The target is the thiol-disulfide oxidoreductase ResA from Streptococcus.

Target sequence: MKMKKWQETVLVCASLLCLSACKNQMGSQADKQNEDKQAQVSSQVAKKGEVVPDFELTGVDGKNYHLSDYKGKKVYLKFWASWCSICLASLPDTDELAKEASDDYVILTVVSPGQKGEQAEEGFKKWYQVLDYKDLPVLLDPSGQLLASYGVRSYPTQAFIDKEGKLVKTQPGFMDKETILQTLKSID

Starting minibinder sequence: DDDDFDLMEKLADEAESEDDAQKLFKRMQEIMKERADKGGGKDAKKFRKIYKKFQKKFREFYKKKRSQ

Modelled complex:
Amino acid sequence: MKMKKWQETVLVCASLLCLSACKNQMGSQADKQNEDKQAQVSSQVAKKGEVVPDFELTGVDGKNYHLSDYKGKKVYLKFWASWCSICLASLPDTDELAKEASDDYVILTVVSPGQKGEQAEEGFKKWYQVLDYKDLPVLLDPSGQLLASYGVRSYPTQAFIDKEGKLVKTQPGFMDKETILQTLKSID
Amino acid sequence: DDDDFDLMEKLADEAESEDDAQKLFKRMQEIMKERADKGGGKDAKKFRKIYKKFQKKFREFYKKKRSQ
Repeated sequence: MKMKKWQETVLVCASLLCLSACKNQMGSQADKQNEDKQAQVSSQVAKKGEVVPDFELTGVDGKNYHLSDYKGKKVYLKFWASWCSICLASLPDTDELAKEASDDYVILTVVSPGQKGEQAEEGFKKWYQVLDYKDLPVLLDPSGQLLASYGVRSYPTQAFIDKEGKLVKTQPGFMDKETILQTLKSID
Repeated sequence: DDDDFDLMEKLADEAESEDDAQKLFKRMQEIMKERADKGGGKDAKKFRKIYKKFQKKFREFYKKKRSQ
């Protein structure tokens, strides 16, 4: 008597399992994940001595930044990421340079949300509020276009642009405040 | 909250190696994430003070490596 009750219960459970298997096949394919994260593959990496492409980016401060607005000034660009310890260790110096900047040069930094391990833009902005360097421009490049245009392969990377908008050099790796300032002074 | 910052500041002052600095960096990032999730920005000056200490220590270690 007990064994026959068990056999009927097992048969009912087997039928229900078959129905569940059919549903799994229909739910596993979401075509909406065909997101082409289009890091624009640009064959136009800026070359030393050439005019760099203009850009327009929004900063964490909500301001629009146009590279062309800085014609007549030397431009320092620092490419960095929130997970980069050397980058964060150098931010106080970069902020000091931005406070000390004059009519001769401008200090800008670039973060690329959703690129190279960086958080999505909303998450980065929330994270950045706990530092919130007041004088440091932090431009957002979620498309990764500037990473491609400047050939950025690692963080930090510095780029130096002259008063005519020509690329003077890119420099992977750490660069201290004194060296950044001497490099800016050496540019005509 | 203040206990976290007092401890981080002490650890930054006491750091003697790059490994000490990396451990402190990891801990700072964890606390920063927690404060960001709570809509944080009120402690920004305290974080910047600690990062200035961290910067000084880490830069000294880094310069030593590069000048070899």

All structures and outcomes here come from computational predictions, with no affinities measured.

The first mutant, Q29->M/A36->W, is predicted to bind about as tightly as the starting design. On the binder's second helix, Q29 hydrogen-bonds to the target's W127 and the backbone of S82, whereas methionine only rests against them. The tryptophan keeps alanine's contact with target K126 and also reaches V130, and the binder shifts. Added nonpolar contact may offset the lost hydrogen bonds, but neither substitution is kept.

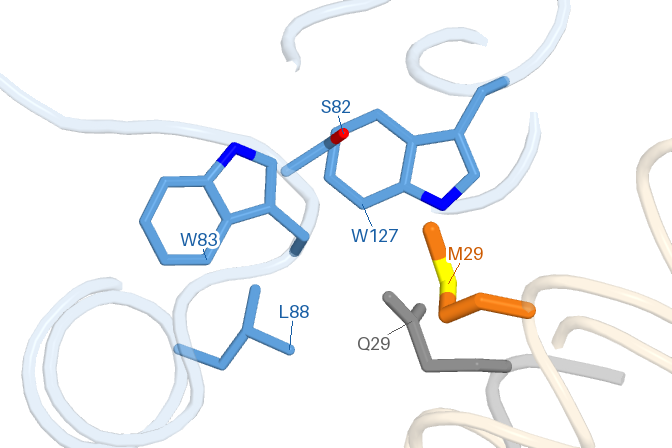
Q29->M beside target S82, W83, L88 and W127, with the old side chain gray, the new one orange and target residues blue. Here and below, any dashes link polar atoms that lie close in one sampled model; a bond that most other predictions lack is treated as absent in the text.

R66->E also leaves predicted binding essentially unchanged. This position, at the end of the binder's third helix, only grazes target F174 with either side chain. It is probably too peripheral for a charge reversal to matter, and R66 stays.

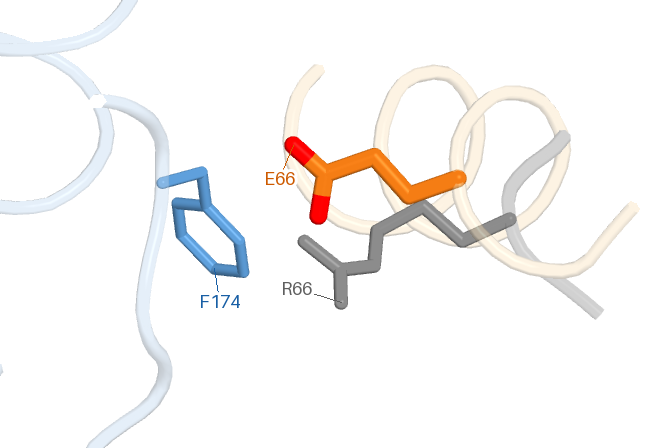
R66->E near target F174.

Q29->R/R48->Y is predicted to weaken binding. In the starting design, R48 on the third helix hydrogen-bonds to the backbone of target L131 and D132 and lies against L131 and Y133. Tyrosine cannot reproduce arginine's spread of hydrogen-bond donors, while arginine at 29 brings extra length and charge. The mutant has no reliable modelled pose, so either change could be responsible.

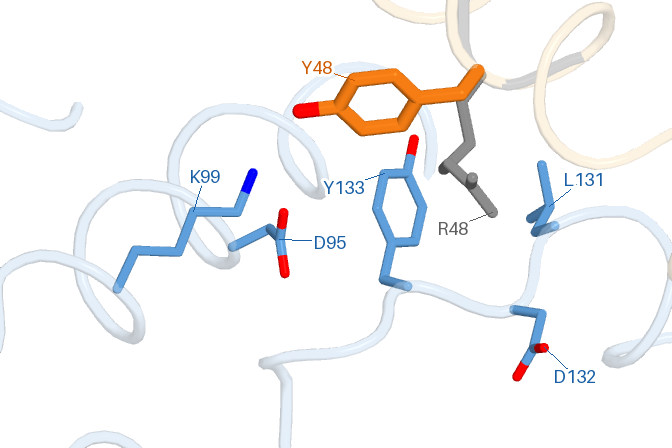
R48->Y overlaid on the earlier pose, with target D95, K99, L131, D132 and Y133.

With Q29->V/Y62->K, the binder is predicted to bind more weakly. Valine is short and lacks the amide that Q29 offers to target S82 and W127, and lysine replaces a ring that sits against target F174. Both losses are plausible causes, though the placement of this mutant is too uncertain to read new contacts from.

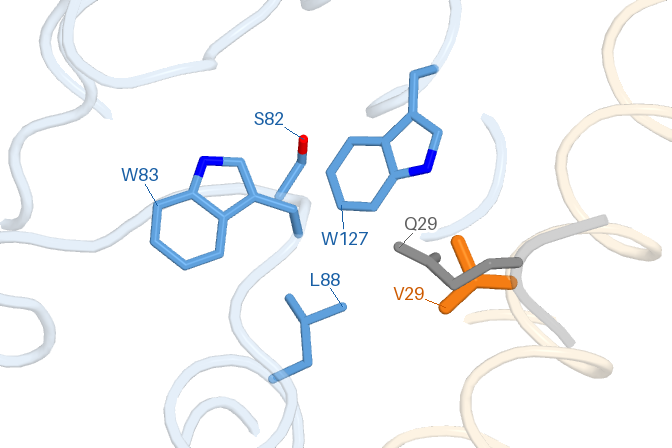
Q29->V superimposed on the earlier pose, with target S82, W83, L88 and W127.

Q29->I/Y62->I is predicted to impair binding as well, again without a dependable pose. Isoleucine keeps position 62 hydrophobic but offers target F174 no flat face. At 29, a side chain branched close to the backbone may fit less readily than flexible glutamine or methionine. The two effects cannot be separated, and the starting design remains the best so far.

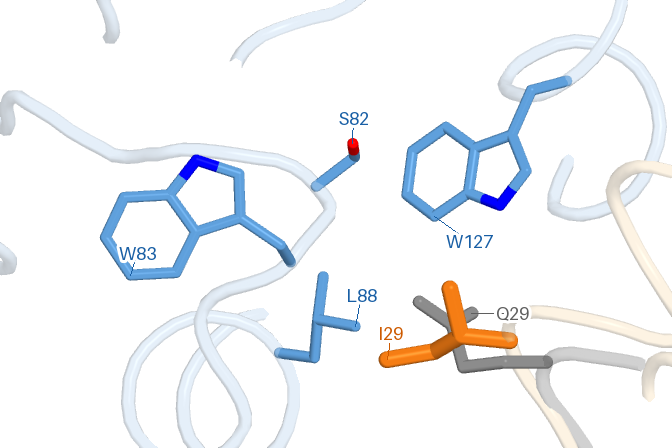
Q29->I with target S82, W83, L88 and W127.

The mutant A36->V/K52->R is predicted to bind more tightly. Valine presents a little more nonpolar surface to target K126, which alanine already touched. On the third helix, K52 formed a salt bridge with target E96, yet arginine finds no lasting partner. Elsewhere, binder F25 picks up target C84, and binder R48 gains contact with D132 and a hydrogen bond to the V130 backbone. The gain may reflect this subtle reseating, though it cannot be assigned to either substitution. Both are carried forward.

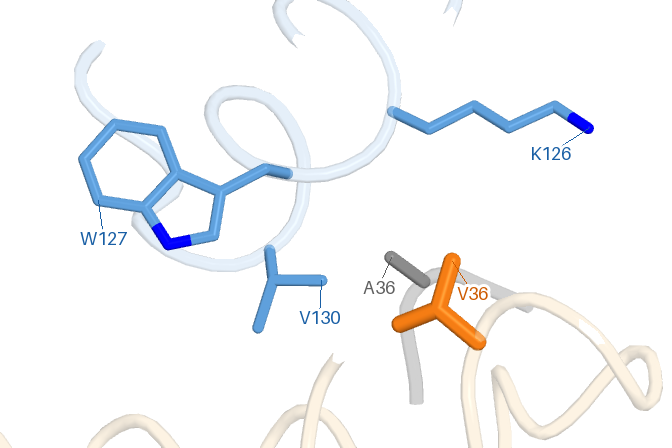
A36->V beside target K126, W127 and V130.

Against this new best, F47->M/Q55->D is predicted to weaken binding greatly. Both positions are on the third helix, where F47 covers target V130, and Q55 lies over A89 and P92 while hydrogen-bonding to the L88 backbone. Methionine gives up the ring, and aspartate puts a short, charged group that cannot donate a hydrogen bond near a backbone carbonyl. Either could be costly, but no trustworthy pose emerges to show which.

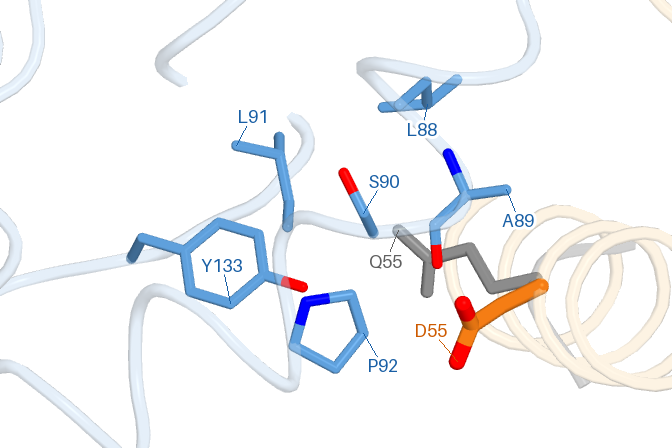
Q55->D laid onto the earlier pose, with target L88, A89, S90, L91, P92 and Y133.

A large loss of binding is also predicted for R52->M/F58->P, which cannot be placed on the target with confidence. R52 has no stable contact to lose, whereas F58 lies across target S85, I86 and A89. Proline removes that ring and interrupts the backbone hydrogen bonding of the third helix, making it the likelier cause, although it is not tested alone.

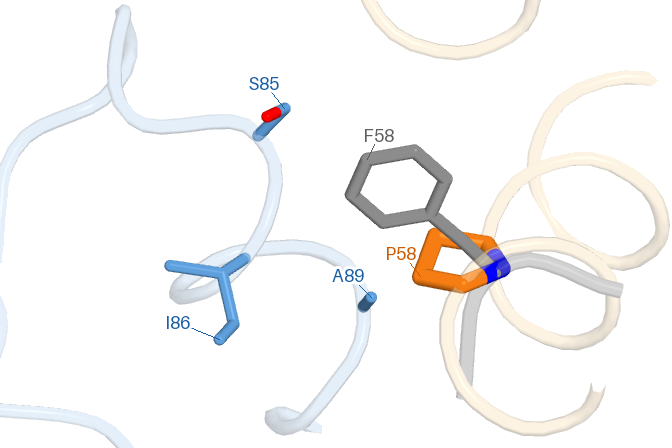
F58->P overlaid on the earlier pose, with target S85, I86 and A89.

A44->L makes no appreciable difference to predicted binding. Early in the third helix, alanine only brushes target V130, while leucine packs against both Q129 and V130. The binder shifts, however, and R48 gains a hydrogen bond to the target's Q129 backbone as F25 loses target W83 and C84 and Q29 loses its bond to W127. The gains and losses appear to cancel, and A44 is retained.

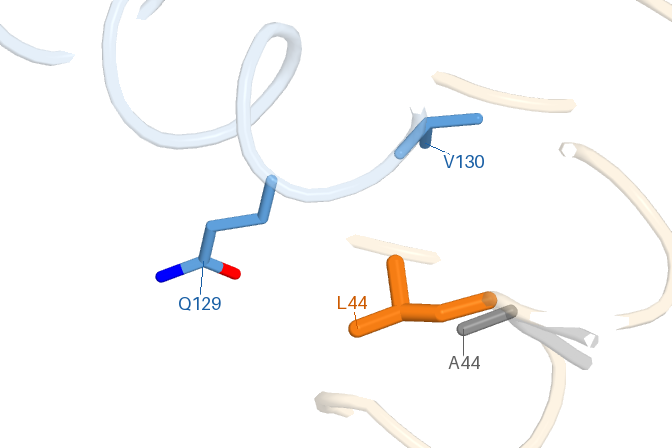
A44->L next to target Q129 and V130.

F54->Y/R59->W is predicted to improve binding greatly. Binder F54 lay against target S85, L88 and A89; tyrosine keeps the A89 contact and adds a hydrogen bond to the S85 backbone. Further along the third helix, R59 gives up its salt bridge with target D93, and tryptophan spreads over I86, A89, S90 and F174, hydrogen-bonding to the A89 backbone. Both new rings combine a nonpolar face with a donor, which probably suits a surface where hydrophobic side chains adjoin accessible carbonyls. Their separate contributions are unknown, and the pair joins the best design so far.

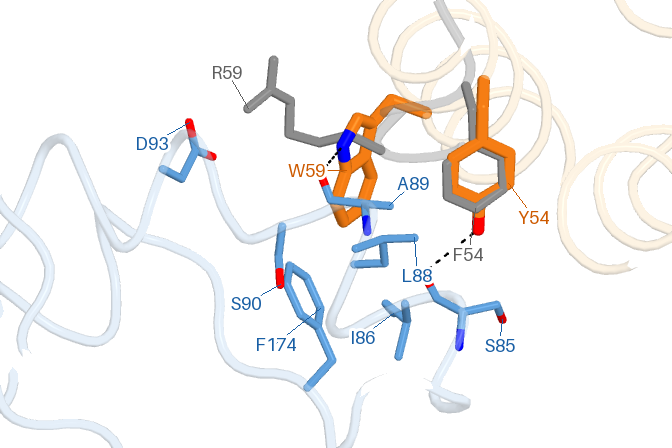
F54->Y and R59->W with target S85, I86, L88, A89, S90, D93 and F174.

On that background, Y51->I is predicted to bind far more tightly. Y51, in the middle of the third helix, touched target L88, L131 and Y133 and hydrogen-bonded to Y133 and the L88 backbone. Isoleucine keeps only the packing with the two leucines, while binder Y54 now reaches L88. A compact aliphatic group may fit this hydrophobic spot better and spare the cost of burying a hydroxyl, enough to outweigh the lost hydrogen bonds. I51 is carried forward.

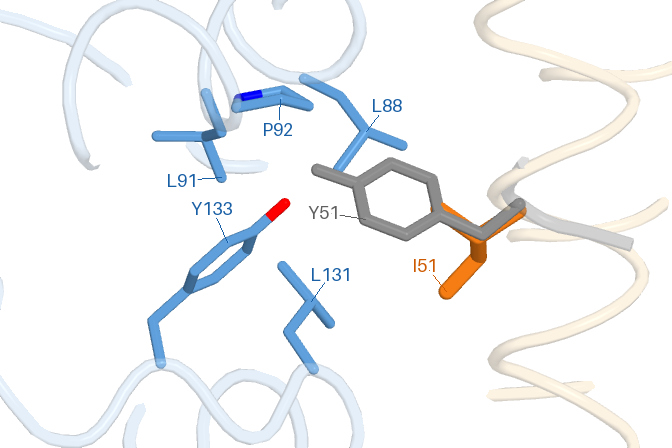
Y51->I among target L88, L91, P92, L131 and Y133.

Q29->H is predicted to impair binding severely. Histidine preserves the hydrogen bond to the target's S82 backbone but loses both the bond to W127 and the packing against it. The binder moves, gaining some contact with target L131 while R48 lets go of V130 and D132. Since methionine was tolerated earlier, alongside A36->W, the trouble may be a rigid ring that fails to settle against W127, more than the missing hydrogen bond alone.

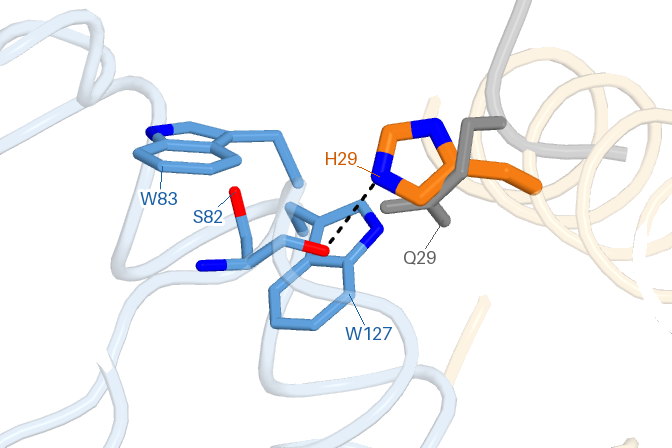
Q29->H with target S82, W83 and W127.

Q22->E/Q29->H is likewise predicted to bind much more weakly than the best design so far. Q22, on the second helix, hydrogen-bonds to target S85, which glutamate hardly reaches. Histidine again holds only the S82 backbone, and in the shifted pose binder Q55 loses its bond to target L88. Because Q29->H is so damaging by itself, this says little about E22 except that it offers no rescue.

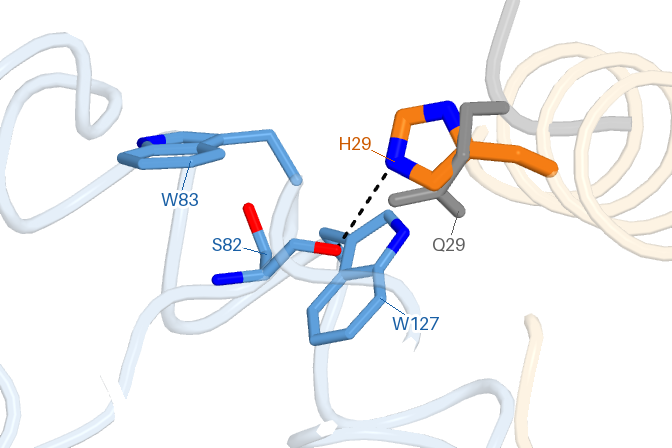
Q29->H in the double mutant, with target S82, W83 and W127.

For A44->K/I51->R, the prediction is far weaker binding, with no well-defined pose. Lysine replaces an alanine at the margin, near target V130, while arginine replaces the isoleucine seated on L88 and L131. Putting a charge against those leucines is the more likely problem, though the lysine may contribute.

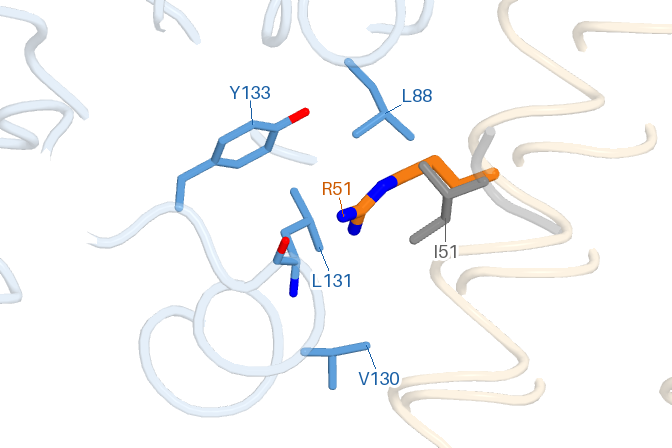
I51->R superimposed on the earlier pose, with target L88, V130, L131 and Y133.

A44->L/F58->Y is predicted to weaken binding. Leucine makes fuller contact with target V130, and tyrosine keeps phenylalanine's contacts with I86 and A89 while adding S85, so the contacts do not explain the decline. A44->L was neutral on an earlier background, which tentatively points to the new hydroxyl at 58, for which no hydrogen-bond partner on the target appears.

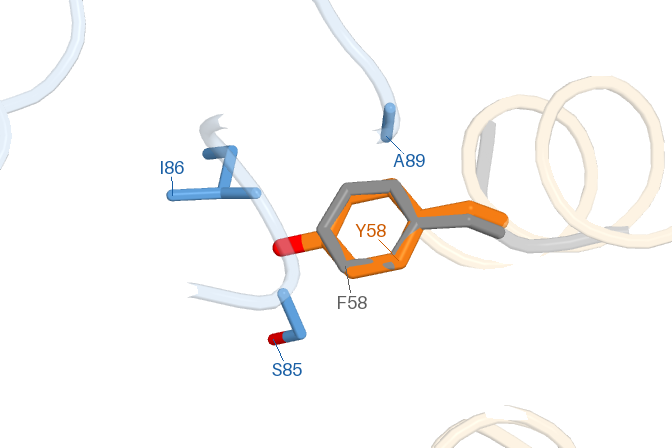
F58->Y beside target S85, I86 and A89.

The single substitution R48->L is predicted to reduce binding sharply. Arginine hydrogen-bonds to the backbone of target V130 and lies along D132, whereas leucine makes only glancing contact with V130. This edge of the site seems to need reach and a hydrogen-bond donor, and a positive charge probably suits the neighboring aspartate.

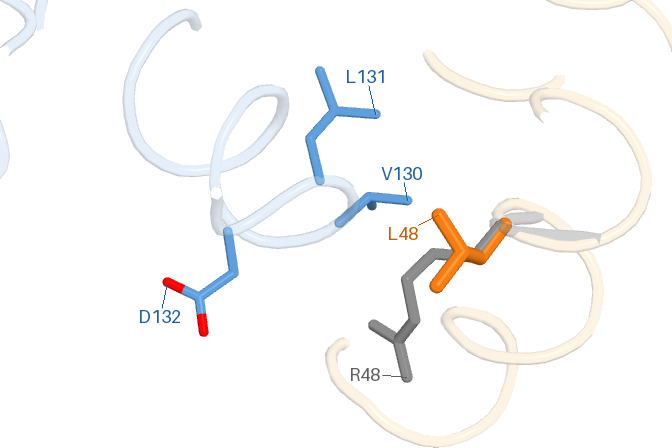
R48->L with target V130, L131 and D132.

F25->W is predicted to bind much more weakly. From the second helix, tryptophan touches the same target residues as phenylalanine: W83, C84, S85 and L88. Around it, though, binder Q22 loses its hydrogen bond to S85 and Q29 loses its bonds to S82 and W127. The larger ring seems to lever these neighbors away, and new contacts with target L131 and W127 elsewhere do not compensate.

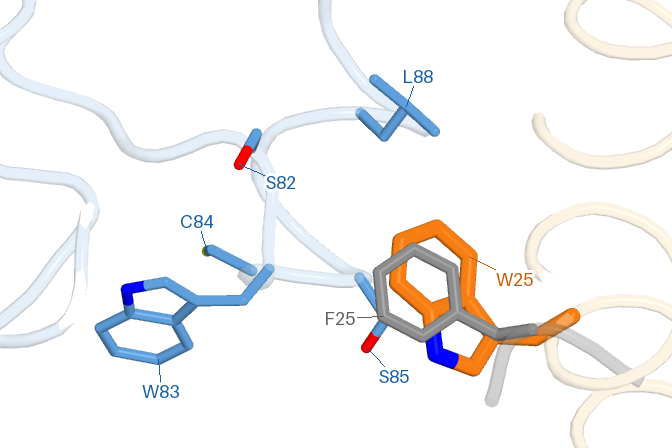
F25->W against target S82, W83, C84, S85 and L88.

The best design overall carries A36->V/Y51->I/K52->R/F54->Y/R59->W. It has a confidently modelled interface and is predicted to bind far more tightly than the starting design.

Final sequence: DDDDFDLMEKLADEAESEDDAQKLFKRMQEIMKERVDKGGGKDAKKFRKIIRKYQKKFWEFYKKKRSQ

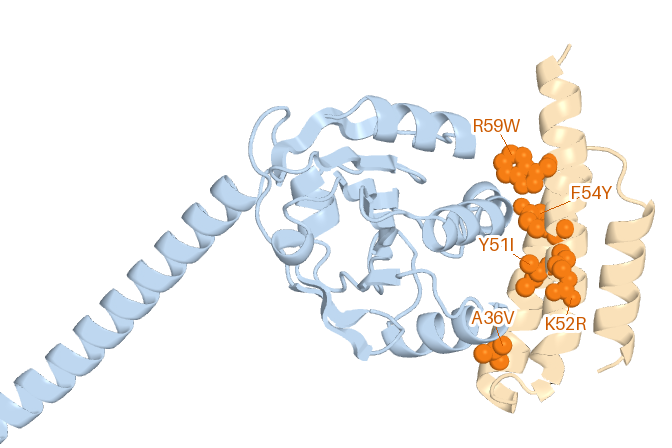
The final complex, with the target pale blue, the binder pale orange and side chains that differ from the start as orange spheres.

For this target, the predictions favor two helices that cover a largely hydrophobic surface and hydrogen-bond to its backbone. The second helix is best served by phenylalanine at 25, over target W83 through L88, flanked by Q22 reaching S85 and Q29 reaching S82 and W127. M32 and V36 extend the packing to the target's K126, W127 and V130.

On the third helix, the predictions favor arginine at 48 for target V130 and D132, and a compact hydrophobe at 51 for L88 and L131. Tyrosine at 54 and tryptophan at 59, favored as a pair, supply both packing and backbone hydrogen bonds along target S85 to S90. F47, Q55, F58 and Y62 are worth retaining, though they were changed only in double mutants. The starting salt bridges from 52 and 59 appear dispensable, and little is gained by changing 44 or 66.

The clearest things to avoid are a larger ring at 25, histidine at 29 and leucine at 48. With less certainty, the predictions also argue against charge at 51 or 55, proline or tyrosine at 58, and loss of the ring at 62.